# An antibody interface on a Se/S carrier-like protein

The target was a putative Se/S carrier protein-like domain-containing protein from Bacillota: MREYIATFYNHFGAVRFERELRKMGAPARMMPVPRDLSSSCGTAVKFQREESDFSDFRDEHGEIEQIAEVLEKSYRVLWKSQS

The starting binder was an antibody Fv: VH: EVQLVESGGGLVQPGGSLRLSCAASGFTFSDYEMNWVRQAPGKGLEWVGEISSKTFSYTTHYAESVKGRFTISRDDSKNSLYLQMNSLKTEDTAVYYCARVDIVKIGGKPLIVFGDPWGQGTTVTVSS VL: DIVMTQTPLSLSVTPGQPASISCKSSQSVVSFNGLNSLNWVLQKPGQSPQRLIYEASYRDSGVPDRFSGSGSGTDFTLKISRVEAEDVGVYYCMQEHLLNTFGQGTKLEIK

Structure prediction before any mutation:
């Protein structure tokens, strides 16, 4: 299991994303955005999954800002939206 | 058999408080997200709020109409869901149902889906 | 909030005839997995609500195959191919994509 953090343009995006993960049974929780990531909204979602490809996440509302992998001492940004 | 049984309804004055209970049986209660839904007399269904399972850290969300006045909690050791209702208003008069968020499989993968089963409901009347 | 709008609000149907209920959401209810977080619920007279269809088109166990759900995104339909007396009640669509919201309900009666 790998650990990821998603950031969002607004709080509704975080709430929706957490619900999506719960619906699929993936461990997830809302948390403050870590200092090492910049974000438009102060709320992030930390979650677990085995896959590192997020092309299957259909973000129809355009709320996800970035997804980063949690490493031992850093974050690796895997995906950023265009804005 | 999977069952949910609500209790604790009754007559209460505006501004009062009431605590509803939902007793669960026939399934591993701690694995399931739970919800409260209400229905005012002659009206449709209105979602009140939710509490997630232990796996998802018991996160709660509420409808705007009850936020700040109602509190959802659960005691997994007693297989029980609770709704604490404070500062009650006449518009809170309704039958209150608890409902489980079910786990189904689609394409061999588990998926969490609202609304199976529902309890029988308990009636709350807020009147002067 | 995602607003769910049902039409019609009331139906009167001759037994054996089809019925169709429309549900529209104010936003897409499509989840990451491509499924629609849209359910249909029936409340028969004097009874608790019961789920009929989940994820727009999947029938719950024990629900007759005369019930079918269809649609995607924001536009959904529940169809009953041949209405029977036991089908009377109020039908609700509801979304669980962002929190939970019910439509106003559609009352089905036998003519």
């Amino acid at each position: 299991m790998r650990e990821y953090i998603a950031t969002f343009y607004n709080h509704f995006g975080a709430v929706r994303f957490e619900r999506e993960l719960r619906k699929m049974g993936a461990p997830a929780r809302m948390m403050p955005v870590p200092r090492d990531l910049s974000s438009s909204c102060g709320t992030a979602v930390k979650f677990q999954r085995e896959e590192s490809d997020f092309s299957d996440f259909r973000d129809e509302h355009g709320e996800i800002e970035q997804i980063a992998e949690v490493l031992e001492k850093s974050y690796r940004v895997l995906w950023k939206s265009q804005s | 058999e999977v069952q949910l049984v609500e209790s604790g309804g009754g007559l209460v004055q505006p501004g009062g408080s009431l605590r509803l209970s939902c007793a669960a049986s026939g399934f591993t209660f701690s694995d399931y997200e739970m919800n409260w839904v209400r229905q005012a007399p002659g009206k449709g269904l209105e979602w009140v709020g939710e509490i997630s399972s232990k796996t998802f850290s018991y996160t709660t969300h509420y409808a705007e109409s009850v936020k700040g006045r109602f509190t959802i909690s659960r005691d997994d050791s007693k297989n029980s869901l609770y709704l604490q209702m404070n500062s009650l208003k006449t518009e809170d008069t309704a039958v209150y149902y608890c409902a489980r968020v079910d786990i189904v499989k689609i394409g061999g993968k588990p998926l969490i889906v609202f609304g199976d089963p529902w309890g029988q409901g308990t009636t709350v009347t807020v009147s002067s | 909030d995602i607003v769910m709008t049902q039409t019609p609000l009331s139906l009167s149907v001759t037994p054996g005839q089809p019925a169709s209920i429309s549900c529209k959401s104010s936003q897409s209810v499509v989840s990451f997995n491509g499924l629609n977080s849209l359910n249909w619920v029936l409340q028969k007279p004097g009874q608790s609500p019961q789920r009929l269809i989940y994820e727009a088109s999947y029938r719950d166990s024990g629900v007759p195959d005369r019930f079918s759900g269809s649609g995607s995104g924001t536009d959904f339909t529940l169809k009953i191919s041949r209405v029977e007396a036991e089908d009377v009640g109020v039908y609700y669509c509801m979304q669980e994509h962002l929190l939970n919201t019910f439509g106003q309900g559609t009352k089905l009666e036998i003519k």

The site centred on a target helix bearing Arg16, Arg19, Glu20, Arg22 and Lys23, beside a loop bearing Phe57, Arg58, Glu60 and His61. Numbering is sequential along each chain. Each trial was built on and compared with the best design so far, called the reference. All structures and binding outcomes were computed, and none was measured.

## The light-chain loops

Trial 1 changed light-chain Ser31 to Glu and Gly34 to Glu. The serine had hydrogen-bonded to target Glu20, while the glycine had grazed target Arg58. In summary, the pair was a predicted setback. The complex could not be modelled reliably, though repulsion between the new Glu31 and target Glu20 was a plausible cause.

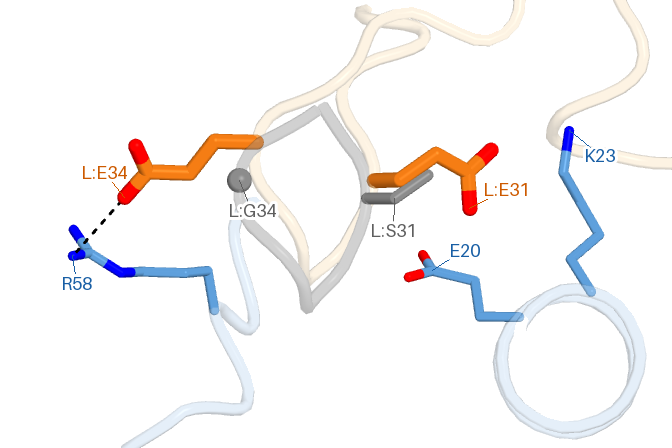
Light-chain Ser31 to Glu and Gly34 to Glu, with old side chains in gray, new ones in orange, and target Glu20, Lys23 and Arg58 in blue. Each close-up shows one of several predicted models, with close polar atoms joined by dashes; only those that persist from model to model count as bonds in the text.

Trial 2 changed light-chain Phe32 to Ile and His97 to Phe. The old ring at 32 had lain among target Phe17, Glu20, Met24, Phe57, Arg58 and Ile64, and the histidine had hydrogen-bonded to target Arg16. I'd call the pair about neutral for predicted binding, and the reference stayed. The isoleucine kept most of the hydrophobic contacts, and the new phenylalanine rested against target Arg16 and His61, perhaps offsetting the lost hydrogen bond.

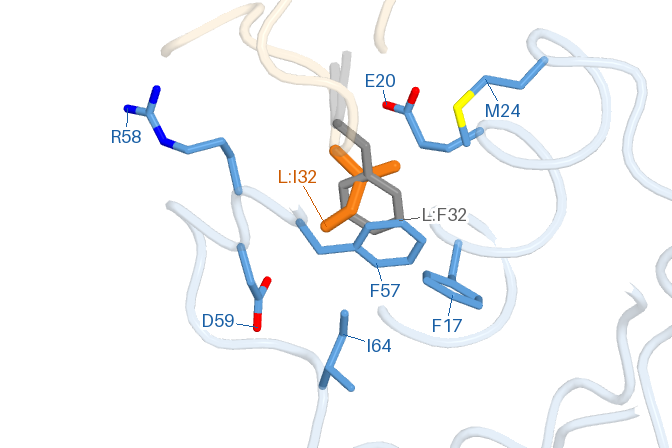
Light-chain Phe32 to Ile, with target Phe17, Glu20, Met24 and Phe57.

## Along the target helix

Trial 3 changed heavy-chain Glu33 to Trp and light-chain Leu98 to Gly. The glutamate had formed a salt bridge with target Arg22, and the leucine had touched target Val15 and Arg16. The predicted effect on affinity was beneficial, and this became the reference. The tryptophan lay against target Arg19, Arg22 and Lys23, while the glycine backbone hydrogen-bonded to target Arg19. A broad ring can cover the long carbon stems of basic residues, which may have helped, but either change could have contributed.

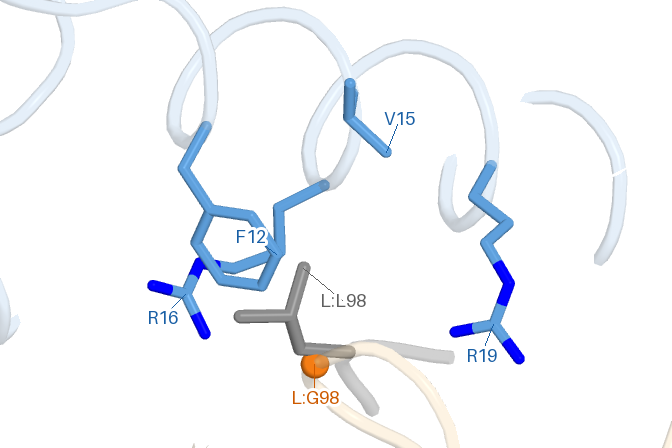
Light-chain Leu98 to Gly, with target Phe12, Val15, Arg16 and Arg19.

Trial 4 changed heavy-chain Pro110 to Leu, where proline had only brushed target Lys23 and Met24. Consider this single change, which was predicted to worsen binding greatly. No dependable binding geometry emerged, and the old contacts did not explain the loss. Proline's rigid backbone may have held its CDR-H3 neighbours in place.

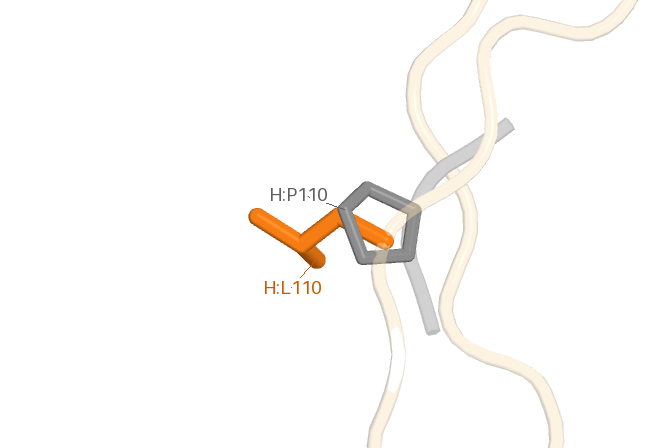
Heavy-chain Pro110 to Leu, with no target residue near enough to draw.

Trial 5 changed light-chain Ser31 to Ile and Gly98 to Asp. The serine had hydrogen-bonded to target Glu20, and the glycine backbone to target Arg19. The consequence for modelled binding was a steep decline. The binder's placement was too uncertain to read contacts. Losing the hydroxyl, or crowding the backbone at 98, could have been responsible.

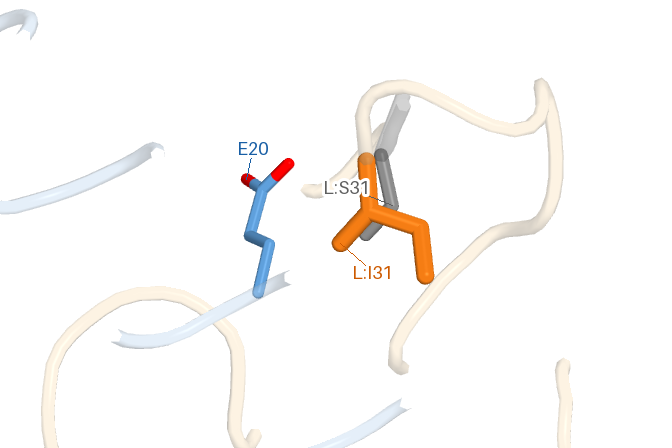
Light-chain Ser31 to Ile, with target Glu20.

Trial 6 looked at heavy-chain Ile112 to Arg. The isoleucine had leaned on target Lys23, their backbones joined by a hydrogen bond. The predicted call was enhanced binding, and the change entered the reference. Arginine kept both contacts and added a side-chain hydrogen bond to that lysine's backbone. A positive donor probably suited this end of the helix, where carbonyl oxygens tend to be exposed.

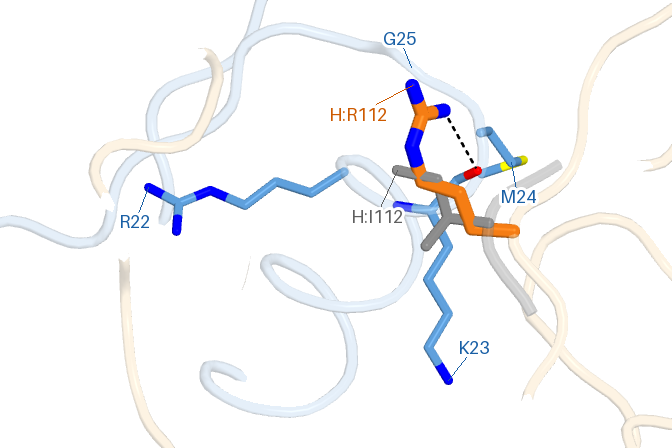
Heavy-chain Ile112 to Arg, with target Arg22, Lys23, Met24 and Gly25.

Trial 7 changed light-chain Phe32 to Ile and Glu96 to Asp. The ring had touched target Phe17, Glu20 and Ile64, among others. The glutamate had salt-bridged to target Lys23, with backbone hydrogen bonds to that lysine and target Arg19. Overall, the prediction was a setback. The isoleucine packed into the hydrophobic patch, and the aspartate held target Lys23 but lost the bond to Arg19. Since trial 2 had tolerated this isoleucine, the shorter acid was the likelier cause.

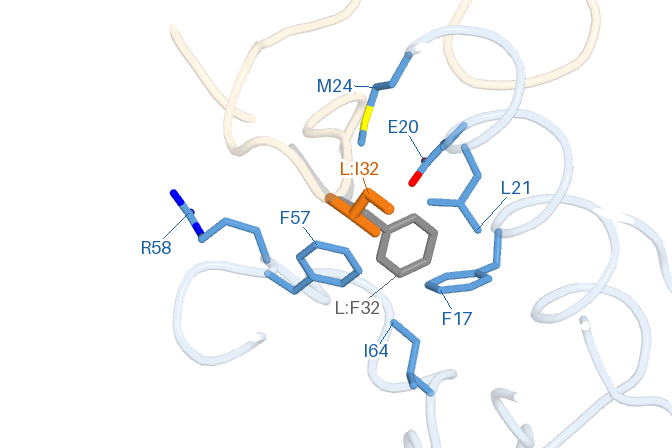
Light-chain Phe32 to Ile, with target Phe17, Leu21, Met24 and Phe57.

## Around target Arg22 and Lys23

Trial 8 changed heavy-chain Trp33 to Phe and light-chain Gly34 to Asp. The tryptophan had covered target Arg22 and Lys23, while the glycine had scarcely reached target Arg58. I'd call the pair a loser for predicted binding. The aspartate gained a salt bridge to target Arg58, but the smaller ring touched only target Arg22. Reduced coverage of the helix may have outweighed the new charge pair.

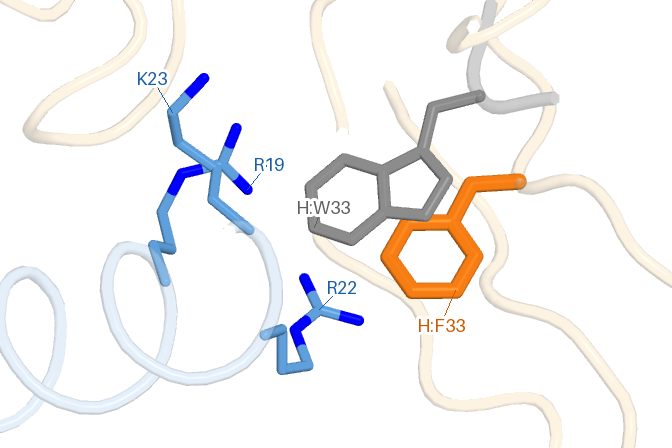
Heavy-chain Trp33 to Phe, with target Arg19, Arg22 and Lys23.

Trial 9 changed heavy-chain Trp33 to Glu and light-chain Gly98 to Leu. The ring had spanned target Arg22 and Lys23, and the glycine backbone had bonded to target Arg19. The computed effect on affinity was detrimental. The salt bridge to target Arg22 returned, as did packing against target Val15 and Arg16. As in trial 3, these seemed worth less than the contacts of tryptophan and glycine.

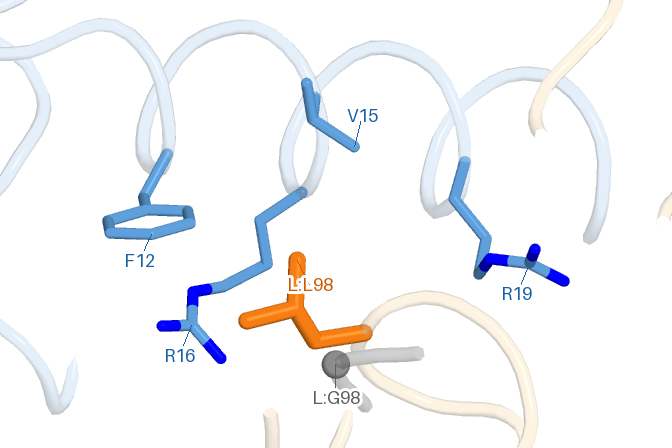
Light-chain Gly98 to Leu, with target Phe12, Val15, Arg16 and Arg19.

Trial 10 changed only heavy-chain Trp33 to Gln, replacing the ring over target Arg22 and Lys23. Considered alone, this change was expected to worsen binding. Glutamine hydrogen-bonded to target Arg22 without reproducing the packing, and heavy-chain Thr59 lost its bond to that arginine. The comparison suggested that broad coverage mattered more here than a polar partner.

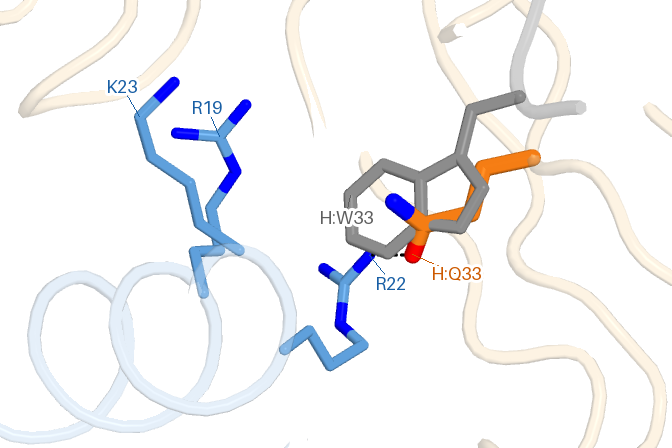
Heavy-chain Trp33 to Gln, with target Arg19, Arg22 and Lys23.

Trial 11 changed heavy-chain Arg112 to Tyr and light-chain Gln27 to Leu. Their side chains had hydrogen-bonded to the backbone of target Lys23 and to target His61, respectively. The predicted consequence was weaker binding. Tyrosine bonded through its own backbone and touched target Lys23 and Gly25, while leucine merely rested on target His61. Losing either side-chain hydrogen bond could have accounted for the decline.

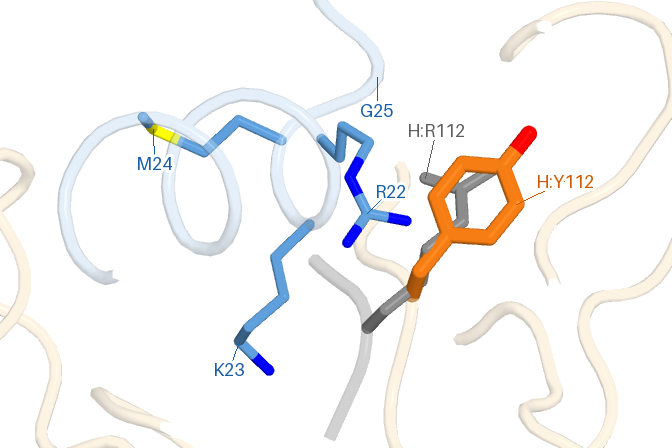
Heavy-chain Arg112 to Tyr, with target Arg22, Lys23, Met24 and Gly25.

Trial 12 looked at heavy-chain Trp33 to Glu with light-chain Ser31 to Leu. The ring had covered target Arg22 and Lys23, and the hydroxyl had bonded to target Glu20. The predicted call was greatly reduced binding. Glutamate paired with target Arg22, and leucine pressed against target Glu20 and Lys23 without a hydrogen bond. The loss exceeded that in trial 9, which shared the glutamate, suggesting a cost for covering the target's acid with hydrocarbon.

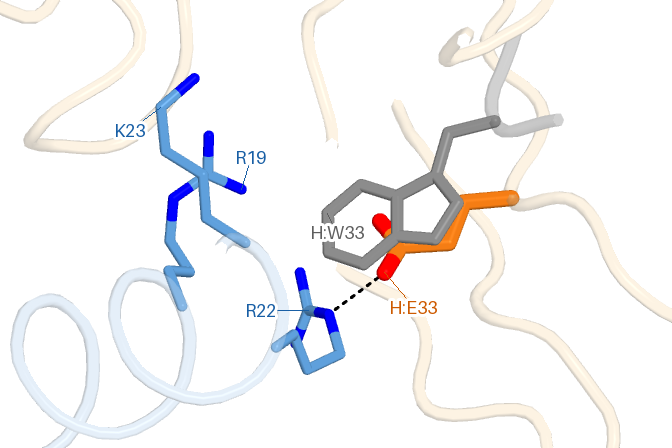
Heavy-chain Trp33 to Glu, with target Arg19, Arg22 and Lys23.

## Between the target's helix and loop

Trial 13 changed light-chain Phe32 to Leu and His97 to Asn. The phenylalanine had contacted target Arg16, Phe17, Glu20, Asp59 and Ile64, while the histidine had touched target Arg16 and bonded to Glu20. In sum, this was a predicted improvement, and it became the reference. Leucine nestled among target Phe17, Glu20, Leu21, Met24 and Phe57, keeping the backbone bonds to target Glu20 and Arg58. Asparagine hydrogen-bonded to target Arg16, Glu20 and His61. Better hydrophobic fit, the polar network, or both may have helped.

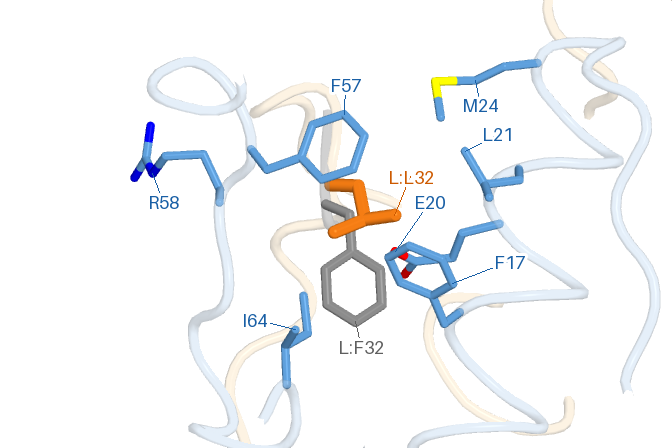
Light-chain Phe32 to Leu, with target Phe17, Leu21, Met24 and Phe57.

Trial 14 changed heavy-chain Leu111 to Val and light-chain Val30 to Arg. The leucine had lain against target Lys23 and Met24, and the valine against target Arg58 and Glu60. I'd call the pair a heavy loser for modelled binding. The shortened residue at 111 hardly reached target Lys23. The arginine salt-bridged to target Glu60 but sat near the positive target Arg58, and light-chain Ser31 lost its bond to target Glu20. Lost packing and repulsion were both plausible causes.

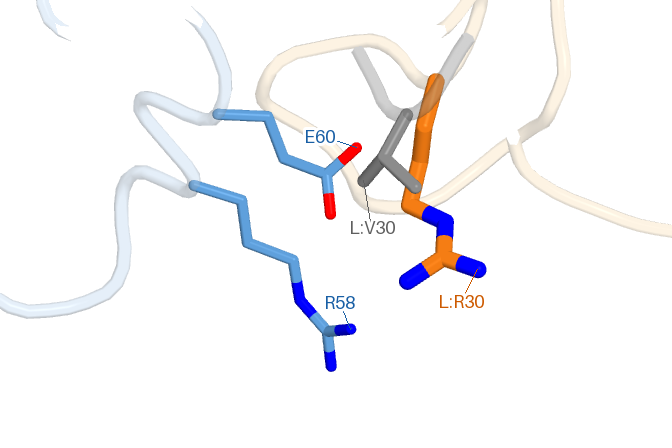
Light-chain Val30 to Arg, with target Arg58 and Glu60.

Trial 15 changed heavy-chain Trp33 to Glu and light-chain Leu32 to Phe. The tryptophan had covered target Arg22 and Lys23, and the leucine had filled the patch around target Leu21 and Met24. The expected effect on affinity was detrimental. Glutamate salt-bridged to target Arg22, while phenylalanine reached target Ile64 but left Leu21 and Met24. Poorer packing at either position may have been the reason.

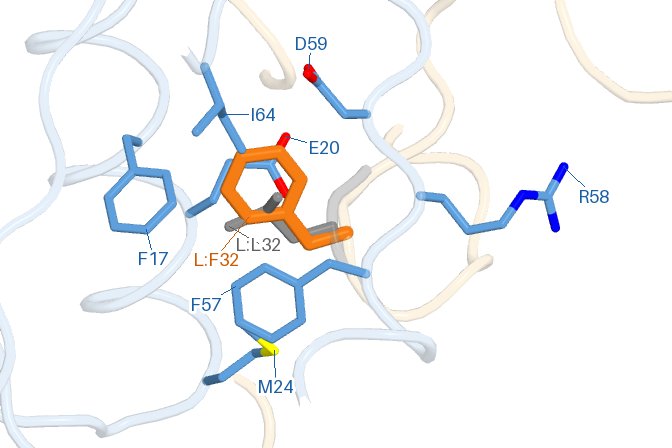
Light-chain Leu32 to Phe, with target Phe17, Met24, Phe57 and Ile64.

Trial 16 changed light-chain Ser31 to Leu and Leu32 to Lys. The serine had bonded to target Glu20, and the leucine had sat among target Phe17, Leu21, Met24 and Phe57. Considered together, the changes were predicted to worsen binding severely. No trustworthy arrangement of the complex resulted. Hydrocarbon beside an acid and charge in a hydrophobic patch were both likely mismatches.

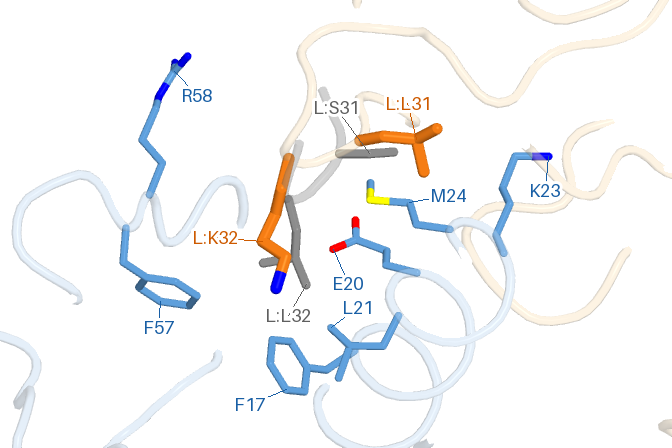
Light-chain Ser31 to Leu and Leu32 to Lys, with target Phe17, Glu20, Leu21 and Met24.

## The whole interface

The best design came from trial 13, with predicted binding far better than at the start. It carried heavy-chain Trp33 and Arg112 with light-chain Leu32, Asn97 and Gly98.

Its sequence was: VH: EVQLVESGGGLVQPGGSLRLSCAASGFTFSDYWMNWVRQAPGKGLEWVGEISSKTFSYTTHYAESVKGRFTISRDDSKNSLYLQMNSLKTEDTAVYYCARVDIVKIGGKPLRVFGDPWGQGTTVTVSS VL: DIVMTQTPLSLSVTPGQPASISCKSSQSVVSLNGLNSLNWVLQKPGQSPQRLIYEASYRDSGVPDRFSGSGSGTDFTLKISRVEAEDVGVYYCMQENGLNTFGQGTKLEIK

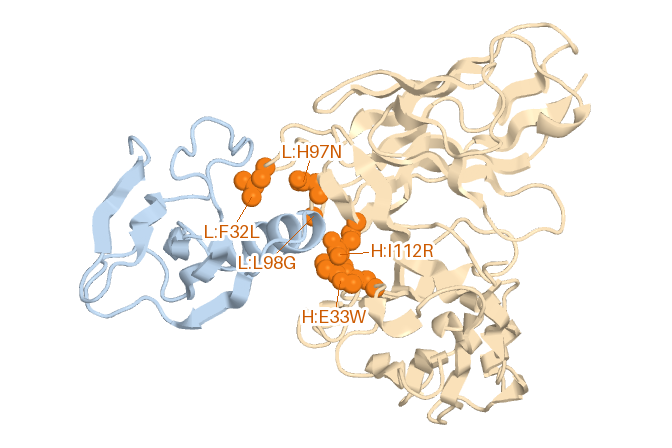
The final complex, with the target in pale blue, the binder in pale orange, and side chains that differ from the start as orange spheres.

On the heavy chain, the predictions favored a broad aromatic ring at 33 over target Arg22 and Lys23, and arginine at 112 near the helix end, with Pro110 and Leu111 retained. On the light chain, they favored a small hydroxyl at 31 for target Glu20, leucine at 32 for the hydrophobic patch, glutamate at 96 for target Lys23, a compact amide at 97, and glycine at 98 beside target Arg19. These light-chain preferences all rested on paired changes and were therefore less certain.

The predictions argued against smaller residues at heavy-chain 33, even ones offering a salt bridge, and against leucine in place of heavy-chain Pro110. They also disfavored designs with bulk at light-chain 31, acids at light-chain 34, or positive charge at light-chain 30 or 32.